The target is a DUF3575 domain-containing protein from Bacteroidota, possibly a single domain of it. The site engaged by the binder, a 113-residue nanobody, consisted of beta strands and adjoining loops bearing aromatic, aliphatic and acidic side chains. All structures and binding effects described here were computed, and none was measured.

Target sequence: MKNFFLITLFSLLSFTVFAQSNVRLGYQGVFYPHIGETFFGPNASVEANMGNHFSLNLNIGYLKDHQVIAVNSDIITRSLKFEPEIRFFPRQGLKGFFVGARMSYSNFSSVLKQGNERVSFPTPGEDSVFGFGGVLGFQANFTEHLMLSTSVGLGVESENGEAMPSLTIGMGYRF

Starting nanobody: DVQLVESGGGLVQPGGSLRLSCAASESLFSYTPMAWYRQGPGEQRELVAVILSNGGASYADSVKGRFTISRDNAKNMVYLLMSNLRPEDTAVYYCNRGEDAPWGQGTQVTVSS

Predicted starting complex, target first:
Amino acid sequence: MKNFFLITLFSLLSFTVFAQSNVRLGYQGVFYPHIGETFFGPNASVEANMGNHFSLNLNIGYLKDHQVIAVNSDIITRSLKFEPEIRFFPRQGLKGFFVGARMSYSNFSSVLKQGNERVSFPTPGEDSVFGFGGVLGFQANFTEHLMLSTSVGLGVESENGEAMPSLTIGMGYRF
Amino acid sequence: DVQLVESGGGLVQPGGSLRLSCAASESLFSYTPMAWYRQGPGEQRELVAVILSNGGASYADSVKGRFTISRDNAKNMVYLLMSNLRPEDTAVYYCNRGEDAPWGQGTQVTVSS
């Protein structure tokens, strides 16, 4: 009885230790139809197998947009995004096609650039926006450790009811 | 689809004051910068004032100290308070997100002695 329980418990713990995980660096874009602008930037992600064909993916992105408002006057808007996402892979091993549910927390800031000078106003407070959406994607393993993840998404944000398409790509190391 | 509608223009004497309003048809993004422009008779459209998402504002030299831009995101409004108006301030005033965005009809401001 005791030996069987210990073997069973060790087997369950070993299964959780063997859960696949990966880290990625990449790029992403989000199109904001309401203002006609696309934010682009680098990202970093970690993903862990949650069992039963599910994973948890956590992404941090630093995106920006550049608007020309007049001759020699531009606005640069930056967005820091934190994006937790639950993914479902019909195949085992966190590979192939997946669907996901994504939440986002985005912090925006802007600066005015006139000529060669940046005009920045130090103000307290942040423009923070919450969002959620769906994701369709594909993951491929190139080697035992090298992998690629790509996805397209469609989401909404708390200040905006319009759907915002997104594209995410990353390459990384599979453990 | 967001439409921007300017209002509050009119005829005013030199030294007078006027408050322009810009109403959005839908929710303004708090992170979207907004600007006021003007176009005088026979002139090119020029930037008058800009307000950033964090509330920071910048003005053209010709209006510094006389004009104040502000925004109320809860009401989807951007304002331009014009004080100590001069005849050279006579123009059609426009509110917009940038030069590449669609323009509204504007609101006429006439300063006459």

Numbering runs sequentially along each chain. Mutated residues belong to the nanobody, and their contact partners to the target. Initially, CDR1 lay against target Tyr32, His34, Phe108 and Glu159, CDR2 reached Ile75, Phe121 and Asp127, and CDR3 met Ile35, Ile69 and Ala70. Each mutant was built from, and compared with, the best design so far.

The first mutant combined serine 53 to leucine in CDR2 with glycine 98 to asparagine in CDR3. Ser53 had hydrogen-bonded to Asp127, while Gly98 had only grazed Val68 and Ile69. The modelled interface improved, and both mutations were kept. Leu53 packed against Phe108 and Ser109, and Asn98 bonded to Gln67 and rested on Ile69. Either added side chain may have helped by covering more target surface.

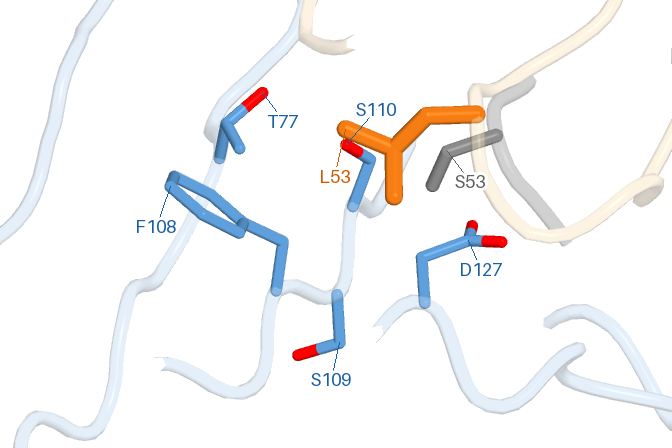
Serine 53 to leucine near target Phe108, Ser109 and Asp127, with the old side chain gray, the new one orange and target residues blue. Dashes in these pictures mark polar contacts in a single prediction; the text goes by what most predictions agree on, which may be fewer bonds.

Tyrosine 31 to valine and proline 33 to phenylalanine altered CDR1, where Tyr31 had contacted Tyr32, Phe108 and Val129, and Pro33 had touched Ile75. The pair was predicted to be severely damaging and was discarded. No reliable binding pose emerged; loss of the ring at 31 or crowding at 33 could have been responsible.

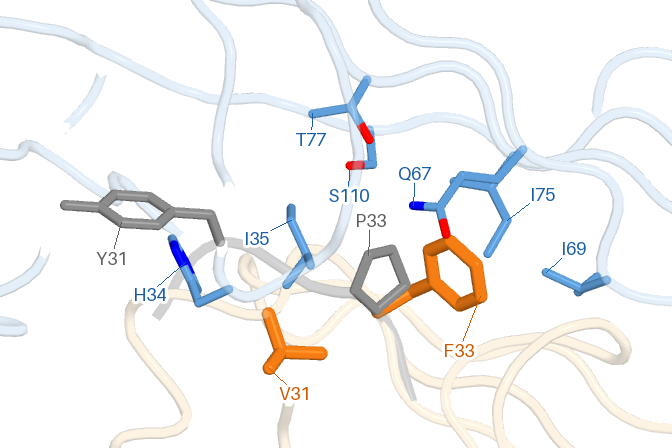
Tyrosine 31 to valine and proline 33 to phenylalanine, overlaid on the earlier pose near target Ile35, Gln67 and Ile75.

Tyrosine 31 to tryptophan, at that same aromatic contact, was paired with glycine 56 to asparagine in CDR2, where Gly56 had brushed Phe121. This mutant ranked higher and became the best design so far. Trp31 lay among Tyr32, Ile35, Phe39 and Phe108, a hydrophobic patch that plausibly suits a larger ring. Asn56 packed on Phe121 and bonded to the Thr123 backbone, so the credit could not be divided.

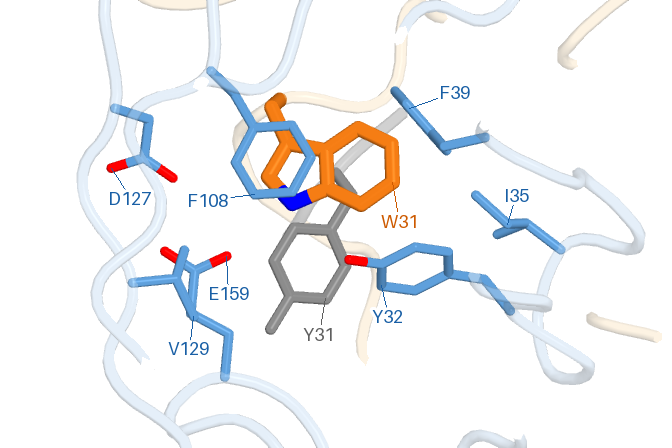
Tyrosine 31 to tryptophan among target Tyr32, Ile35, Phe39 and Phe108.

Serine 30 to arginine replaced a CDR1 residue that had hydrogen-bonded to Asp127 and Glu159. It was predicted to boost binding and was carried forward. Arg30 formed salt bridges with both acids and bonded to the Ser128 backbone. A long, positively charged side chain apparently complemented this acidic patch better than a short hydroxyl.

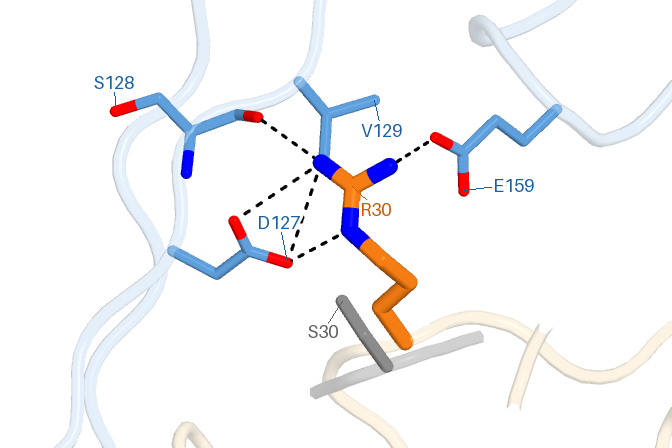
Serine 30 to arginine beside target Asp127, Ser128 and Glu159.

Asparagine 56 to glycine was combined with glutamate 99 to isoleucine and aspartate 100 to asparagine in CDR3. Asn56 had engaged Phe121 and Thr123, Glu99 had packed on Ile69 and Ala70 with a backbone bond to Val68, and Asp100 had no stable partner. The modelled interface deteriorated sharply, and the mutant was dropped. Ile99 kept the backbone bond and packed on Val68 and Ile69, while Asn100 remained unengaged. Gly56 lost the bonds to Thr123, the most evident cost.

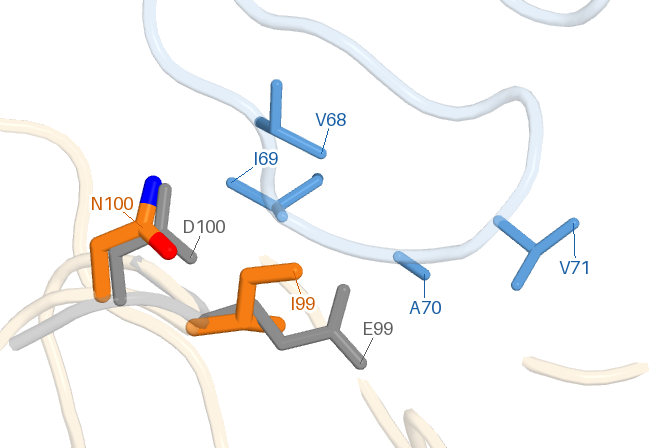
Glutamate 99 to isoleucine and aspartate 100 to asparagine near target Val68, Ile69 and Ala70.

Alanine 57 to leucine, at a CDR2 position marginally touching Phe121, accompanied glutamate 99 to isoleucine beside Ile69 and Ala70. The mutant ranked lower and was not kept. Leu57 gained no real packing, Ile99 again shifted toward Val68, and binder Asn56 lost a bond to Thr123. The leucine may have disturbed its neighbour.

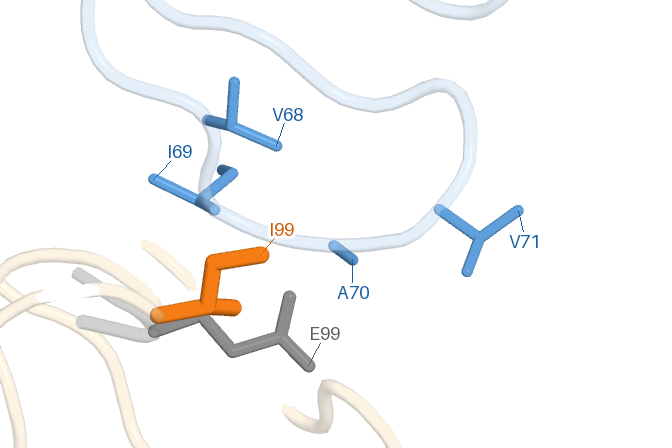
Glutamate 99 to isoleucine against target Val68, Ile69 and Ala70.

Asparagine 56 to glycine removed the side chain bonded to Thr123, and arginine 97 to tryptophan replaced a CDR3 residue that had packed on Ile35 and bonded to its backbone. Together they were predicted to be very harmful and were rejected. The nanobody could not be placed with confidence, leaving the cause unresolved.

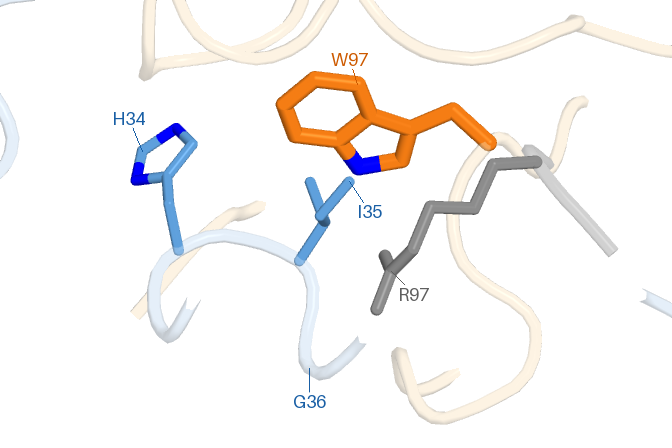
Arginine 97 to tryptophan, overlaid on the earlier pose near target His34, Ile35 and Gly36.

Asparagine 56 to glycine and glutamate 99 to isoleucine were then tested as a pair, changing the contacts with Phe121 and Thr123 and with Ile69 and Ala70. Predicted binding diminished greatly, and neither was retained. Gly56 scarcely reached Phe121, Ile99 packed as before, and binder Asn98 lost its bond to Gln67. The earlier decline had evidently not required the mutation at position 100.

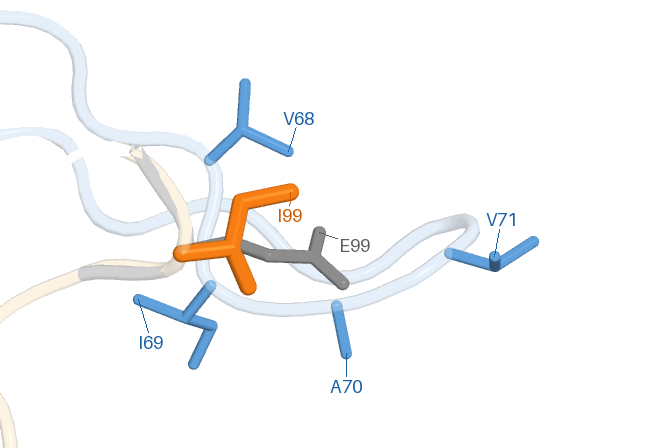
Glutamate 99 to isoleucine alongside target Val68, Ile69 and Ala70.

Another mutant joined alanine 57 to leucine, arginine 97 to tryptophan and glutamate 99 to isoleucine, at positions facing Phe121, Ile35 and Ile69, respectively. It ranked far lower and was set aside. Trp97 preserved the Ile35 contacts and added a backbone bond to Gln67, but binder Asn56 and Asn98 lost bonds to Thr123 and Gln67. The other two mutations had cost less without it, which implicated the tryptophan, perhaps through its bulk or the lost charge.

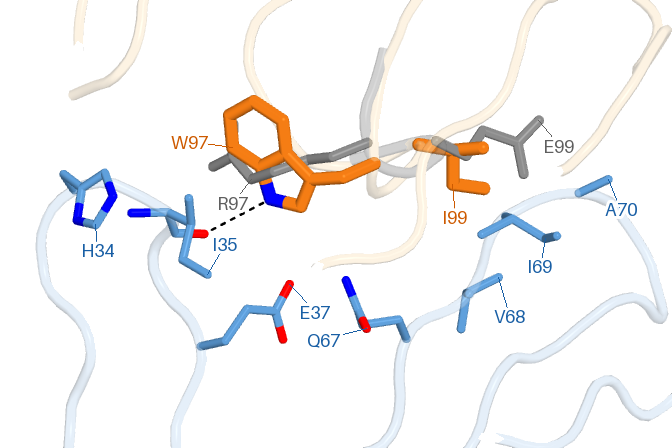
Arginine 97 to tryptophan and glutamate 99 to isoleucine near target Ile35, Glu37, Gln67 and Ile69.

Proline 33 to alanine shortened the contact facing Ile75, alongside arginine 97 to tryptophan at Ile35. The combination was predicted to be strongly damaging and was abandoned. No dependable pose was obtained, and the earlier results made the tryptophan the likelier cause.

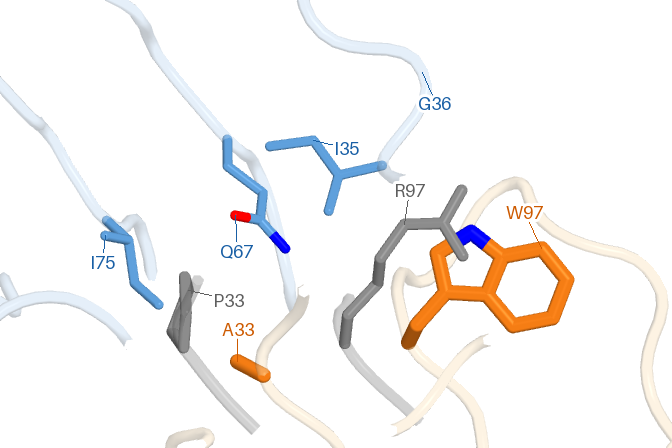
Proline 33 to alanine and arginine 97 to tryptophan near target Ile35, Gln67 and Ile75.

In CDR1, serine 27 to histidine was paired with leucine 28 to valine. The Ser27 backbone had bonded to His34 and Asn160, whereas Leu28 had no persistent contact. The modelled interface deteriorated markedly, so both were discarded. His27 merely packed on Asn160, Val28 skimmed His34, and binder Arg97 stopped packing on Ile35. The lost backbone bonds suggested a shift in the loop.

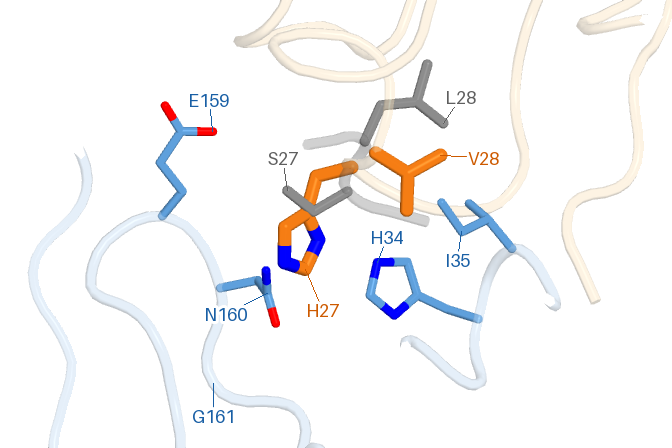
Serine 27 to histidine and leucine 28 to valine near target His34, Ile35 and Asn160.

Arginine 30 to serine and tryptophan 31 to tyrosine restored the starting residues opposite the Asp127 and Glu159 pair and the patch around Phe39. This mutant ranked much lower and was not adopted. Tyr31 bonded to Glu157 and Asn160 but left Ile35 and Phe39, and Ser30 only packed on Glu159. The new hydrogen bonds apparently could not replace the salt bridges and hydrophobic packing.

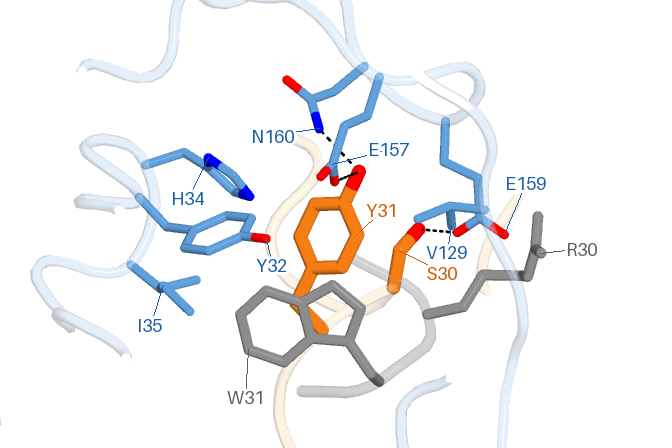
Arginine 30 to serine and tryptophan 31 to tyrosine near target Tyr32, Ile35, Glu157 and Glu159.

Threonine 32 to arginine enlarged a CDR1 residue lightly touching Ile35, and leucine 52 to phenylalanine enlarged a CDR2 residue packed against Ile75 and Phe121. The pair was predicted to diminish binding severely and was rejected. The pose became uncertain, possibly because either side chain was too large.

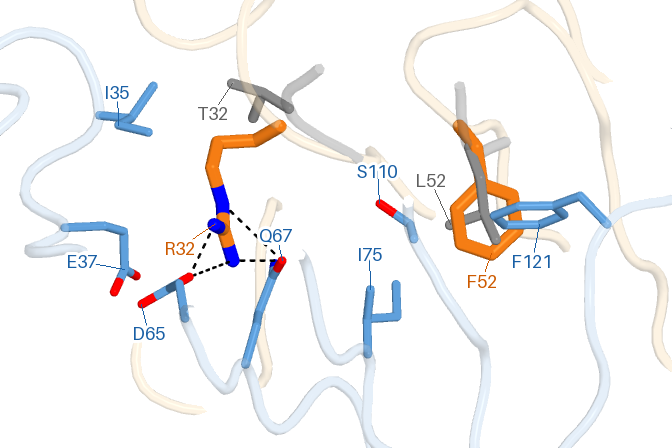
Threonine 32 to arginine and leucine 52 to phenylalanine near target Ile35, Glu37, Ile75 and Phe121.

Phenylalanine 29 to leucine, asparagine 56 to glycine and glutamate 99 to arginine were introduced together. Phe29 in CDR1 had packed on Tyr32, Asn160 and Met164, Asn56 had bonded to Thr123, and Glu99 had covered Ile69 and Ala70. The result was predicted to be harmful and was dropped. Leu29 retained only Asn160, Gly56 lost Thr123, and Arg99 contacted only Val68. Thinner packing probably contributed, although the contacts did not explain why this loss was milder than in the other Gly56 mutants.

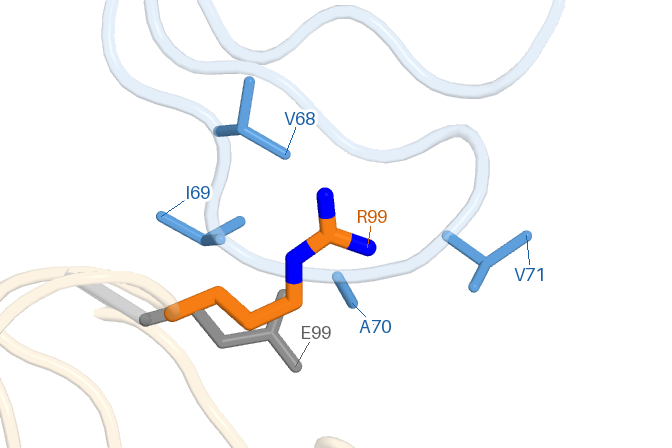
Glutamate 99 to arginine near target Val68, Ile69 and Ala70.

Serine 27 to leucine, valine 50 to leucine in CDR2 and asparagine 98 to arginine formed the next mutant. Ser27 had made backbone bonds to His34 and Asn160, Val50 had packed on Ile69, and Asn98 had bonded to Glu37 and Gln67. It ranked far lower and was discarded. Leu27 kept the backbone bonds, Leu50 moved to Ile75 and Leu112, and Arg98 formed a salt bridge with Glu37 but lost Gln67. That charge pair seemingly did not offset the other changes.

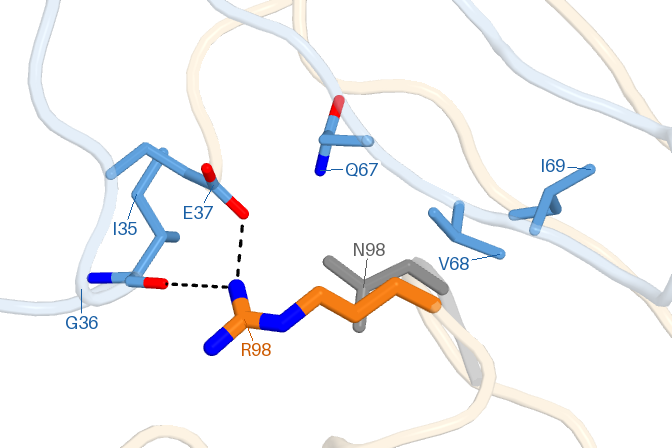
Asparagine 98 to arginine near target Glu37, Gln67 and Ile69.

Leucine 52 to phenylalanine was tested alone at its contact with Ile75 and Phe121. It was predicted to be highly damaging and was not kept. Again no credible pose was found, so this mutation sufficed to disrupt the model, probably because the space could not accommodate a rigid ring.

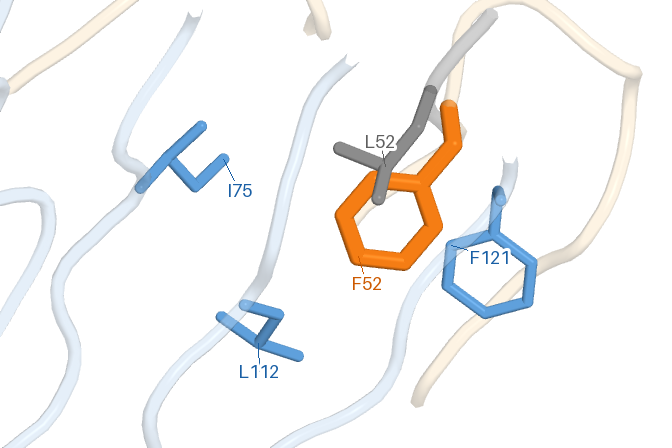
Leucine 52 to phenylalanine among target Ile75, Leu112 and Phe121.

Leucine 53 to phenylalanine was combined with arginine 97 to tryptophan. Leu53 had packed on Phe108, Ser109, Ser110, Gly125 and Glu126, and Arg97 on Ile35. The mutant ranked far lower and was rejected. It lacked a trustworthy pose, but since every Trp97 mutant had fared badly, the effect of Phe53 remained unknown.

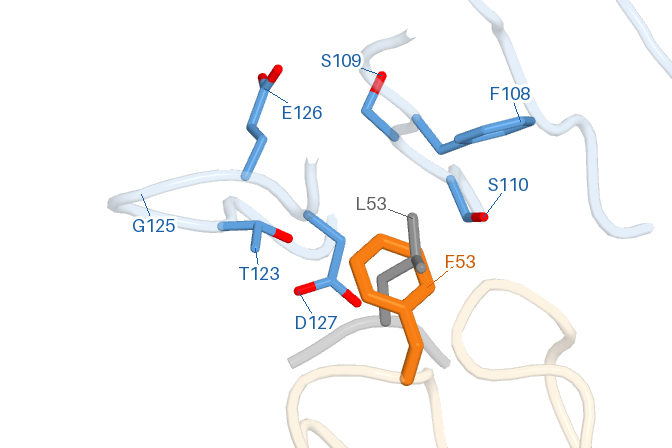
Leucine 53 to phenylalanine near target Phe108, Ser109, Ser110 and Glu126.

Threonine 32 to isoleucine, proline 33 to alanine and glutamate 99 to isoleucine changed residues that had grazed Ile35, packed on Ile75, and covered Ile69 and Ala70, respectively. The combination was predicted to be advantageous and was retained. Ile32 lightly touched Ile35, Glu37 and Gln67, and Ile99 packed on Val68 and Ile69. Ala33 kept Ile75 and made a backbone bond to Gln67, possibly because replacing proline freed an amide hydrogen. Binder Arg97 also gained a backbone bond to Gln67, while Asn98 lost its bond there. No mutation was isolated, but Ala33 and Ile99, previously seen only in poorer mutants, proved compatible with an improved model.

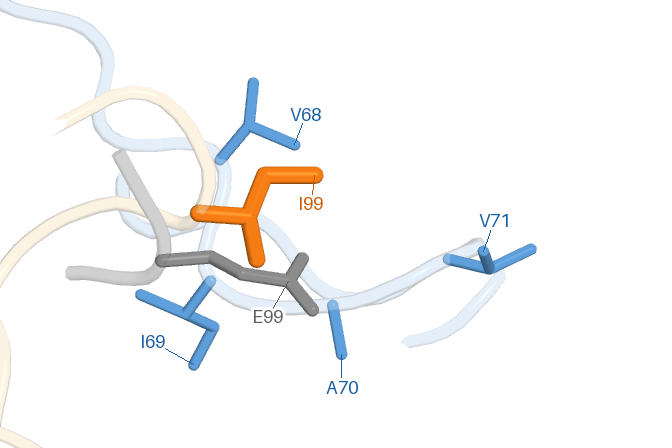
Glutamate 99 to isoleucine packed beside target Val68 and Ile69.

This mutant was the best design overall. It ranked far higher than the starting nanobody, and its interface was predicted with confidence.

Final nanobody: DVQLVESGGGLVQPGGSLRLSCAASESLFRWIAMAWYRQGPGEQRELVAVILLNGNASYADSVKGRFTISRDNAKNMVYLLMSNLRPEDTAVYYCNRNIDAPWGQGTQVTVSS

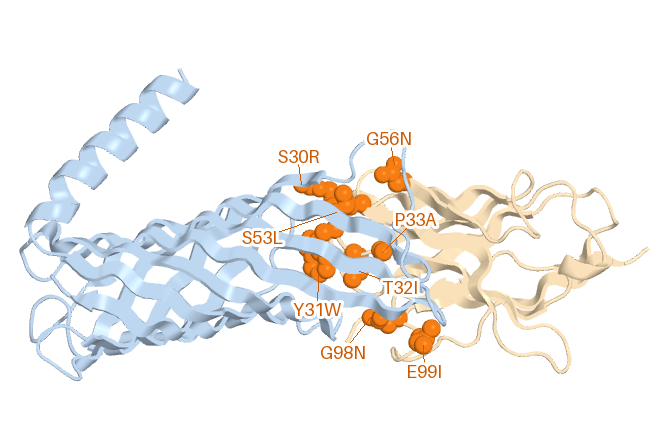
The final complex, with the target pale blue, the nanobody pale orange and side chains differing from the start shown as orange spheres.

Overall, the predictions favored arginine at binder position 30, facing target Asp127 and Glu159, and aromatic residues at 29 and 31, with Trp31 covering target Tyr32, Ile35, Phe39 and Phe108. In CDR2 they favored leucine at 52 against target Ile75 and Phe121, leucine at 53 against Phe108, and asparagine at 56 bonding to Thr123. In CDR3, the preferred Arg97 engaged target Ile35 and Glu37, Asn98 supplied hydrogen bonds, and Ile99 joined binder Tyr37, Leu47 and Val50 around target Ile69. Small residues at 27 and 33 accompanied bonds to target Asn160 and Gln67. Many of these preferences rested on combined mutations. The predictions argued most clearly against phenylalanine at 52 and tryptophan at 97, and less directly against glycine at 56 or a return to serine and tyrosine at 30 and 31.